Client: The target is a Mor transcription activator domain-containing protein from Paenibacillaceae.

Target sequence: MELTEELIAEVNCEELPHPYRKMAELIGVAATLELAKHFGGTYEYMPKFDKAIGPARDRIICKEFDGTNYKDLARKYNLSETYIRSLTRPKEEGEQLEIEI

Starting binder: MNPKEIVAIIAEYAKKHGKSKEEQARASAELMLEIAGGDAVDFFKLMMELQGEMAKQMGFNKEDMDITLDTGIEKIKAQ

In silico complex, binder last:
């Protein structure tokens, strides 16, 4: 995903994986994400950028969804249309997690 | 100077200033912060650039890298 002002504003510091959360508390989200973009996924210590910002990206997608723009969102965010449809579908109670409890 | 050469210097310093991996990780963070000129962004950049060689040359695992990170953050906050 591209590092934009919109993404930076959407990211909650508390949802970032270690070590990015601690970094962001000290240098801010913007600087942290720039480092993650450049160095993320190198060796096992630094999480991949796209994984780290996944929750924020998905919230942005949901805000941009207008009821029909599945293909445009899939192209913009480099995701499958299937994933966009799963992300934006109406919530169903007990679908797969709550039936057994 | 490349990551292999920098970590060789850090490893030599760390062995002088600590016997355990924990002590060596704290010593490494001190030297890395000095190399970074006390700057937090440059310290984190060094950690990311050096992590592979620190694992290879110094035997640092995730726990050792966490100690290095936390020590660096602690010292930056104390400035």
């Amino acid at each position: 995903m591209e590092l934009t002002e919109e993404l930076i504003a959407e990211v909650n510091c508390e949802e970032l994986p270690h070590p990015y959360r601690k970094m962001a508390e000290l240098i801010g989200v913007a600087a942290t994400l720039e480092l993650a973009k450049h160095f993320g996924g190198t060796y096992e210590y630094m999480p991949k950028f796209d994984k780290a910002i996944g929750p924020a990206r998905d919230r942005i997608i949901c805000k941009e969804f207008d009821g029909t723009n599945y293909k445009d969102l899939a192209r913009k965010y480099n995701l499958s249309e299937t994933y966009i449809r799963s992300l934006t579908r109406p919530k169903e109670e007990g679908e797969q997690l709550e039936i057994e409890i | 100077m490349n990551p292999k050469e920098i970590v060789a210097i850090i490893a030599e310093y760390a062995k002088k200033h600590g016997k355990s991996k924990e002590e060596q990780a704290r010593a490494s963070a001190e030297l890395m912060l000095e190399i970074a000129g006390g700057d937090a962004v440059d310290f984190f950049k060094l950690m990311m650039e050096l992590q592979g060689e620190m694992a290879k040359q110094m035997g640092f695992n995730k726990e050792d890298m966490d100690i290095t990170l936390d020590t660096g953050i602690e010292k930056i906050k104390a400035q």

Consultant: Every structure and binding outcome here is predicted, not measured.

Client: The first step is I73V/K77L, in the binder's helix 4. Both original residues touch target L26, and I73 also meets target K22. What happens?

Consultant: Predicted binding is weaker, so the starting design remains the reference, the best so far, on which each step builds. The variant has no reliable placement on the target. Valine may cover L26 less well, but the two changes cannot be separated.

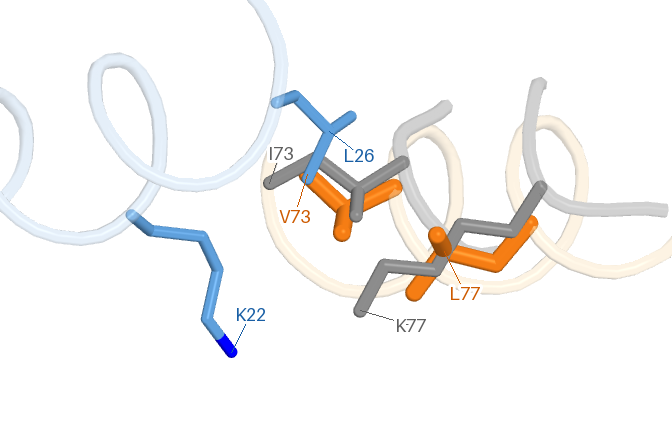
I73V/K77L near target K22 and L26, with old side chains gray, new ones orange and target residues blue. In every panel, a dashed line is a polar contact in that particular model; only those that persist from model to model count as bonds in the text.

Client: What about A8S/Q51S? Binder A8, in helix 1, has no consistent target contact. Q51, in helix 3, hydrogen-bonds to target T42, including its backbone, and rests against target Y43.

Consultant: This pair is predicted to improve binding greatly and becomes the reference. S8 still has no steady partner. S51 gives up the hydrogen bonds but keeps Y43, which binder A55 now meets too. A smaller side chain may let the helix settle against that ring, though A8S could also contribute.

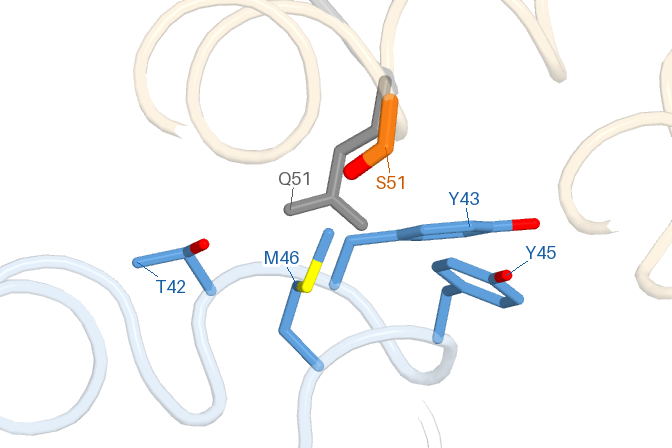
Q51S with target T42, Y43, Y45 and M46.

Client: Next is M65Y/D66N, in helix 4. M65 lies against target Y45, while D66 contacts and hydrogen-bonds to both target H18 and Y45.

Consultant: By the model, this variant is far less likely to bind. Binder Y65 reaches target Y45 and M46, and binder L69 gains target P19, but N66 merely touches H18. The added contacts apparently cannot make up for the lost hydrogen bonds.

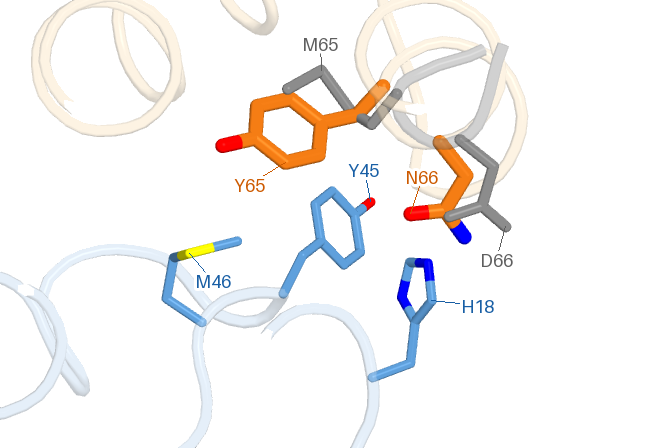
M65Y/D66N beside target H18, Y45 and M46.

Client: And D66N alone, changing only that partner of target H18 and Y45?

Consultant: Predicted binding is much weaker, and no dependable pose emerges, so this change is damaging by itself. Asparagine is about the size of aspartate, but it lacks the charge and swaps an accepting oxygen for a donor group. That probably suits the histidine and the tyrosine hydroxyl less well.

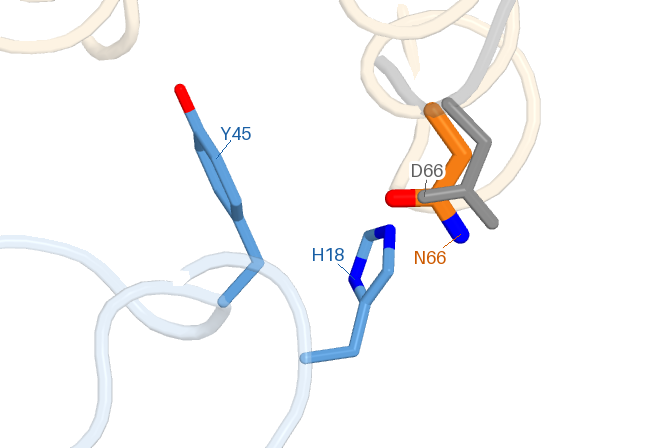
D66N with target H18 and Y45.

Client: What does I76A do? That helix 4 isoleucine sits against target L26.

Consultant: It is predicted to impair binding severely, leaving the binder's placement uncertain. Alanine is probably too short to cover the leucine. The larger hydrophobic side chain may also help hold the binder's own helices together.

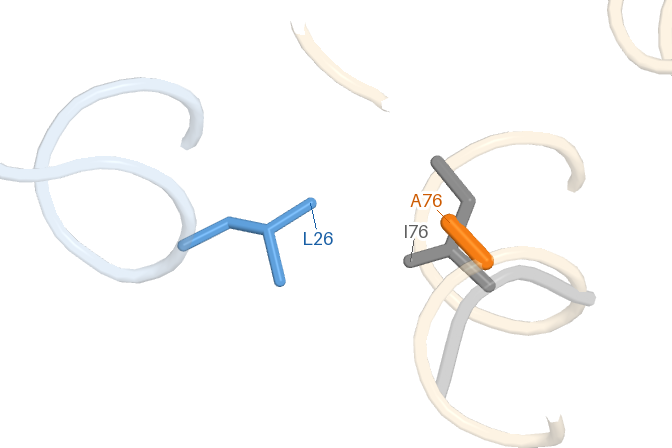
I76A beside target L26.

Client: How about D66S/I76A, which alters both the partner of target H18 and Y45 and that contact with target L26?

Consultant: Predicted binding falls far below the reference, with no trustworthy pose. Serine may be too short to bridge H18 and Y45, but I76A is harmful alone, so this says little about serine itself.

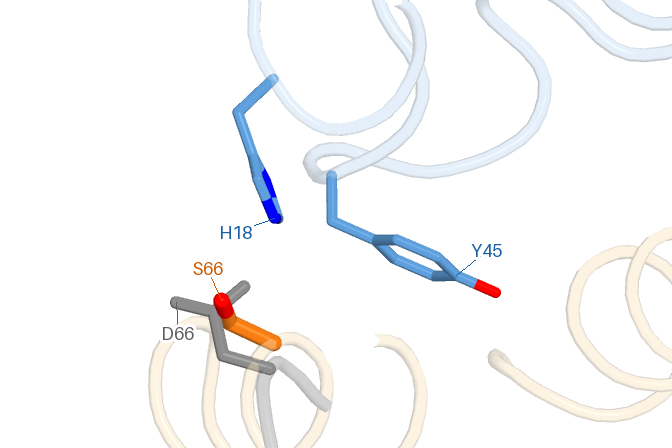
D66S with target H18 and Y45.

Client: Then M48R/L69F. M48, in helix 3, nestles among target Y20, L35, F39 and M46. L69, in helix 4, only grazes target H18, P19, K22 and Y45.

Consultant: The model makes this design much less likely to bind and cannot place it reliably. Burying a charged arginine among hydrophobic side chains is a plausible cause, although the bulkier phenylalanine could also crowd the interface.

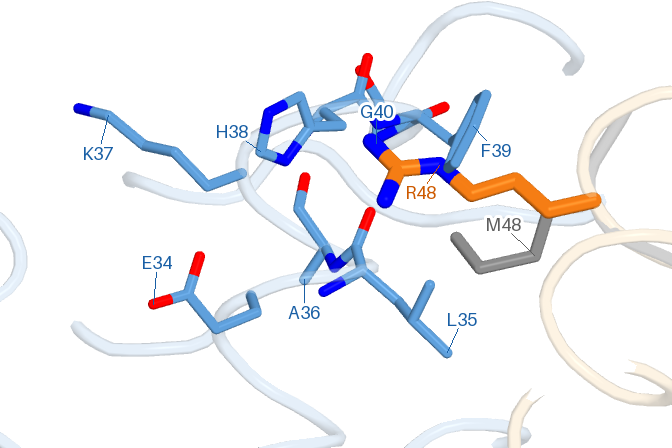
M48R, with the variant overlaid on the earlier design's pose, near target L35, F39 and their neighbors.

Client: What comes of G52P/A55Y, in helix 3? G52 brushes target Y43, and A55 rests on it.

Consultant: Together they are predicted to impair binding sharply, and the bound arrangement is unclear. Proline lacks the backbone hydrogen that a helix needs and may distort this one. Tyrosine may also be too large for the space beside Y43.

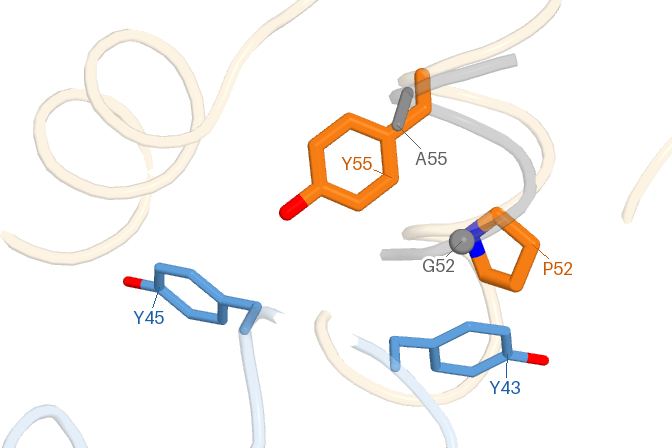
G52P/A55Y beside target Y43 and Y45.

Client: In the same helix, E49 touches target F39, and S51 touches target Y43. How does E49F/S51T fare?

Consultant: Predicted binding is far weaker. Without a credible pose, contacts cannot explain why. Threonine's branch near the backbone might fit poorly, or the new phenylalanine might crowd F39.

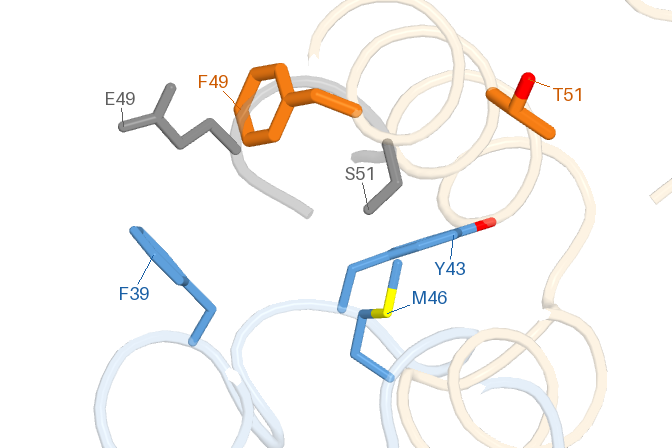
E49F/S51T, with the variant superimposed on the earlier design's pose, near target F39, Y43 and M46.

Client: And E49V/D66E? These replace the neighbor of target F39 and the hydrogen-bond partner of target H18 and Y45.

Consultant: This variant is much less likely to bind, by the model. V49 keeps F39, and binder M48 gains target M23, but E66 loses the hydrogen bonds and only skims Y45. Glutamate preserves the charge while adding a carbon, so length probably matters here too, although valine may share the blame.

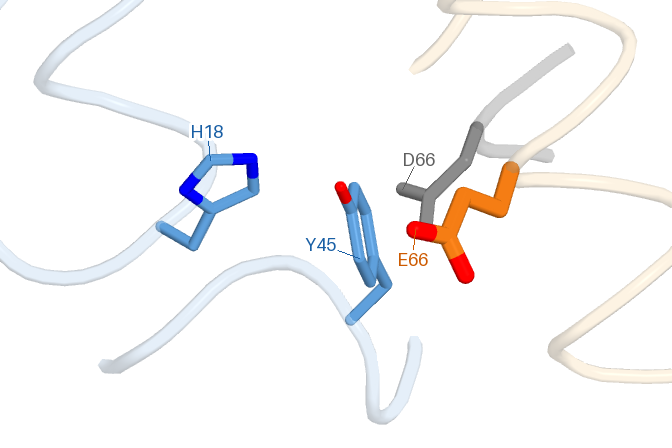
D66E with target H18 and Y45.

Client: What about E49V/S51L, at the positions facing target F39 and Y43?

Consultant: A large loss of binding is predicted, with no settled placement. Leucine could be too bulky where serine fits, which would agree with the Q51S step, but its effect is not isolated from the valine's.

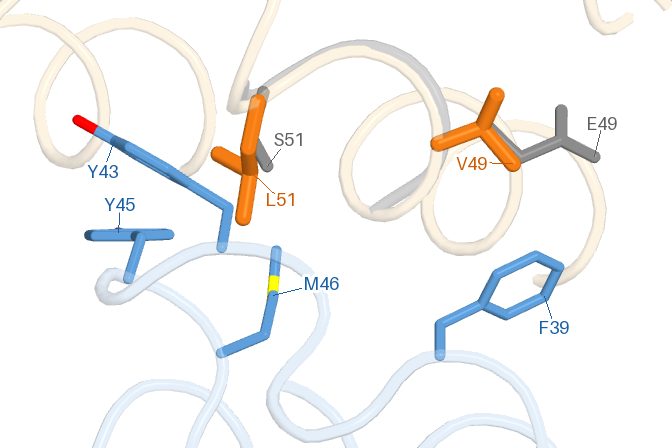
E49V/S51L, with the variant overlaid on the earlier design's pose, near target F39, Y43, Y45 and M46.

Client: Next comes V41M/K62R. In the reference, V41 in helix 3 contacts target I27, and K62 in helix 4 contacts target Y45.

Consultant: Predicted binding is weaker. R62 still meets Y45, whereas M41 leaves I27 for target A31 and L35. Compact valine may fill the spot beside I27 better than flexible methionine, though the arginine could matter too.

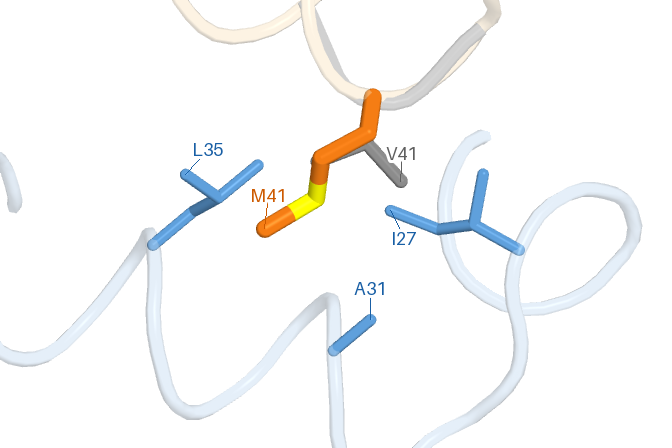
V41M among target I27, A31 and L35.

Client: How does S8A/S51N do? S8 has no regular target partner, and S51 lies against target Y43.

Consultant: It is predicted to impair binding greatly. A8 makes no steady contact and N51 keeps Y43, but binder D66 loses its packing against target Y45. The larger asparagine may shift the binder a little. Positions 8 and 51 again change together, so an effect of position 8 on the fold remains possible.

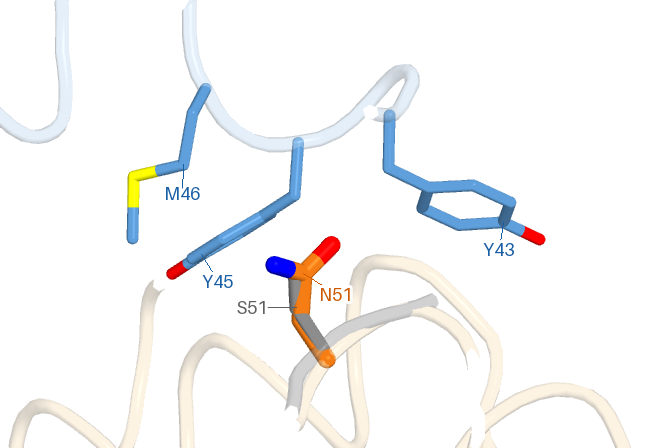
S51N with target Y43, Y45 and M46.

Client: What of M47V/A55F, in helix 3? M47 makes only glancing contact with target Y45 and M46, and A55 sits on target Y43.

Consultant: Binding becomes far less likely, by the model. Both new residues meet Y45, while binder M48 gains target M23 and binder L69 gains target P19. However, packing is lost between binder K45 and target F39, and between binder D66 and target Y45. The large ring at 55 may push the binder into a poorer fit, though valine could contribute.

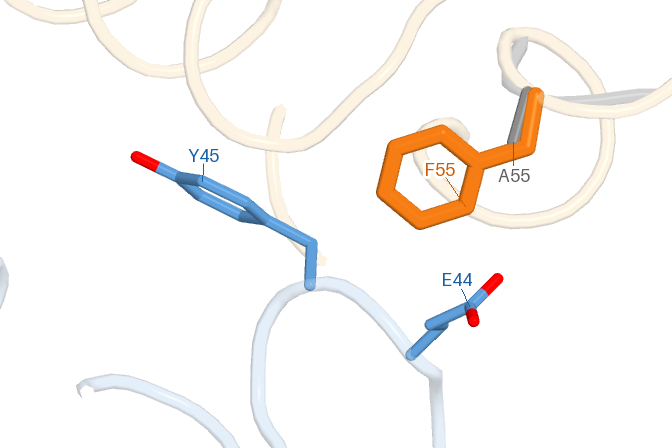
A55F near target E44 and Y45, with the old binder overlaid on the new pose.

Client: And V41N/I76Y? V41 touches target I27, and I76 touches target L26.

Consultant: Predicted binding is much weaker. Both new residues keep the same partners, so the contacts alone do not explain it. Perhaps a polar amide and a bulky phenol suit this aliphatic patch less well than valine and isoleucine.

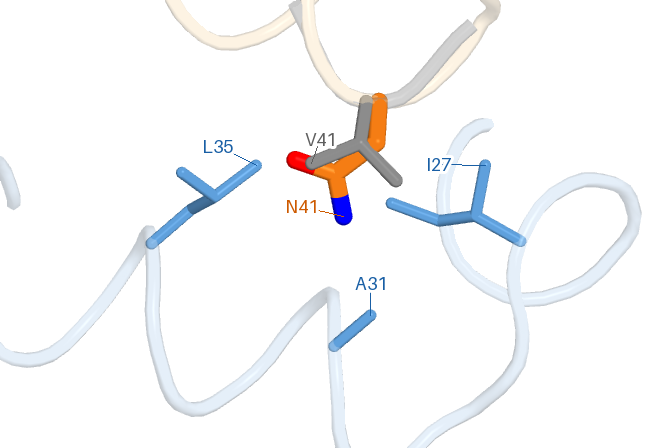
V41N among target I27, A31 and L35.

Client: What happens with M65L, where the helix 4 methionine rests on target Y45?

Consultant: Predicted binding is stronger, and this becomes the reference. L65 keeps the Y45 contact without adding a partner. Leucine favors helices and is less flexible than methionine, so it may offer the ring a hydrophobic surface at a lower cost in lost motion.

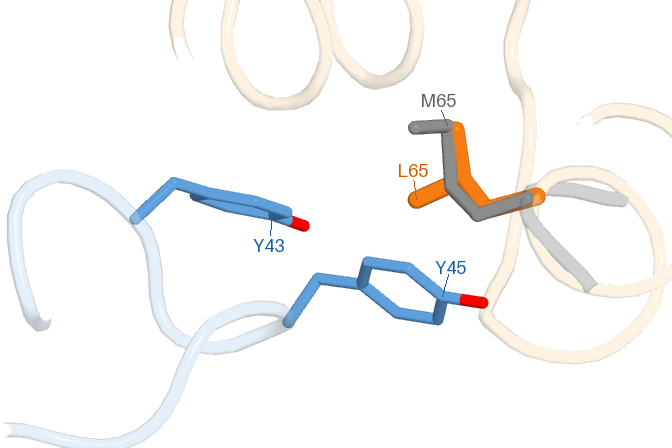
M65L beside target Y43 and Y45.

Client: From that reference, how about M47L/E49Q? M47 lightly brushes target Y45 and M46, and E49 lies against target F39.

Consultant: The pair is predicted to improve binding, and both changes are kept. L47 now sits against target M46, and Q49 retains F39. Leucine may fill the space better, and a neutral amide may be easier to place beside an aromatic ring than a charge. Either could account for the gain.

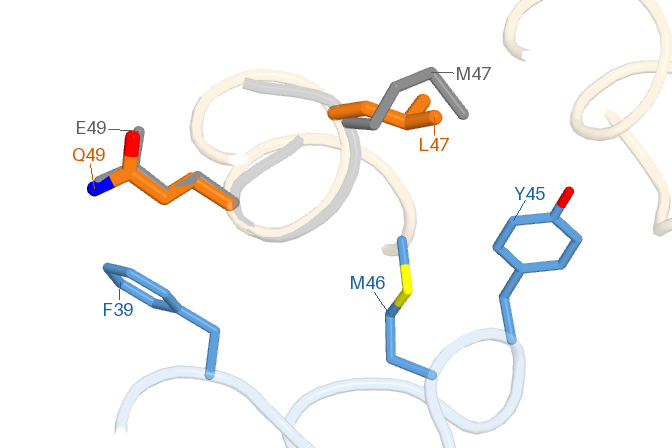
M47L/E49Q with target F39, Y45 and M46.

Client: Which design is best overall?

Consultant: The one carrying A8S/M47L/E49Q/Q51S/M65L. Its predicted binding is far stronger than the starting design's, and its interface is modelled with confidence.

Final binder: MNPKEIVSIIAEYAKKHGKSKEEQARASAELMLEIAGGDAVDFFKLLMQLSGEMAKQMGFNKEDLDITLDTGIEKIKAQ

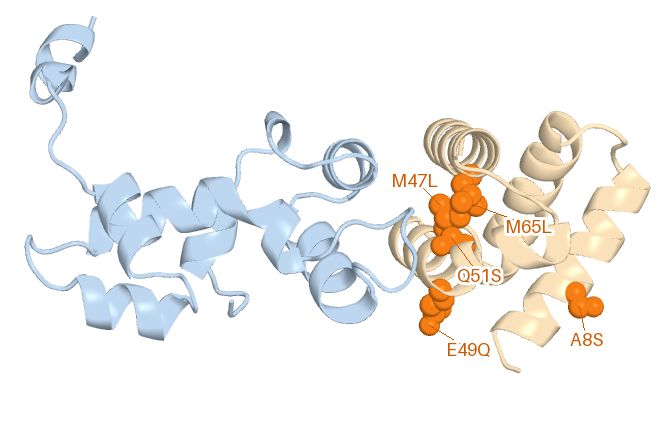
The final complex, with the target pale blue, the binder pale orange and side chains that differ from the start as orange spheres.

Client: So what does this target want from a binder?

Consultant: The predictions favor a largely hydrophobic face on helices 3 and 4. Binder M48 sits among target Y20, L35, F39 and M46, and binder F44 covers target M23, L26 and I27. Binder A40, V41, I73, I76 and K77 complete the cover over L26 and I27. Of these, only I76 is changed alone, and alanine there is a poor substitute.

Among polar contacts, they favor aspartate at binder 66, hydrogen-bonded to target H18 and Y45. Binder D70 also forms a salt bridge with target K22, though no step probes it.

Along the target's stretch from F39 to M46, they favor leucine at binder 65. On the evidence of paired changes, they also favor leucine at 47, glutamine at 49, and small residues at 51 and 55, near target Y43.

They argue against replacing D66 or trimming I76 and, less certainly, against charge at 48, proline at 52, bulk at 51 or 55, and a longer or polar residue at 41. Extra contacts elsewhere do not appear to compensate for disturbing D66.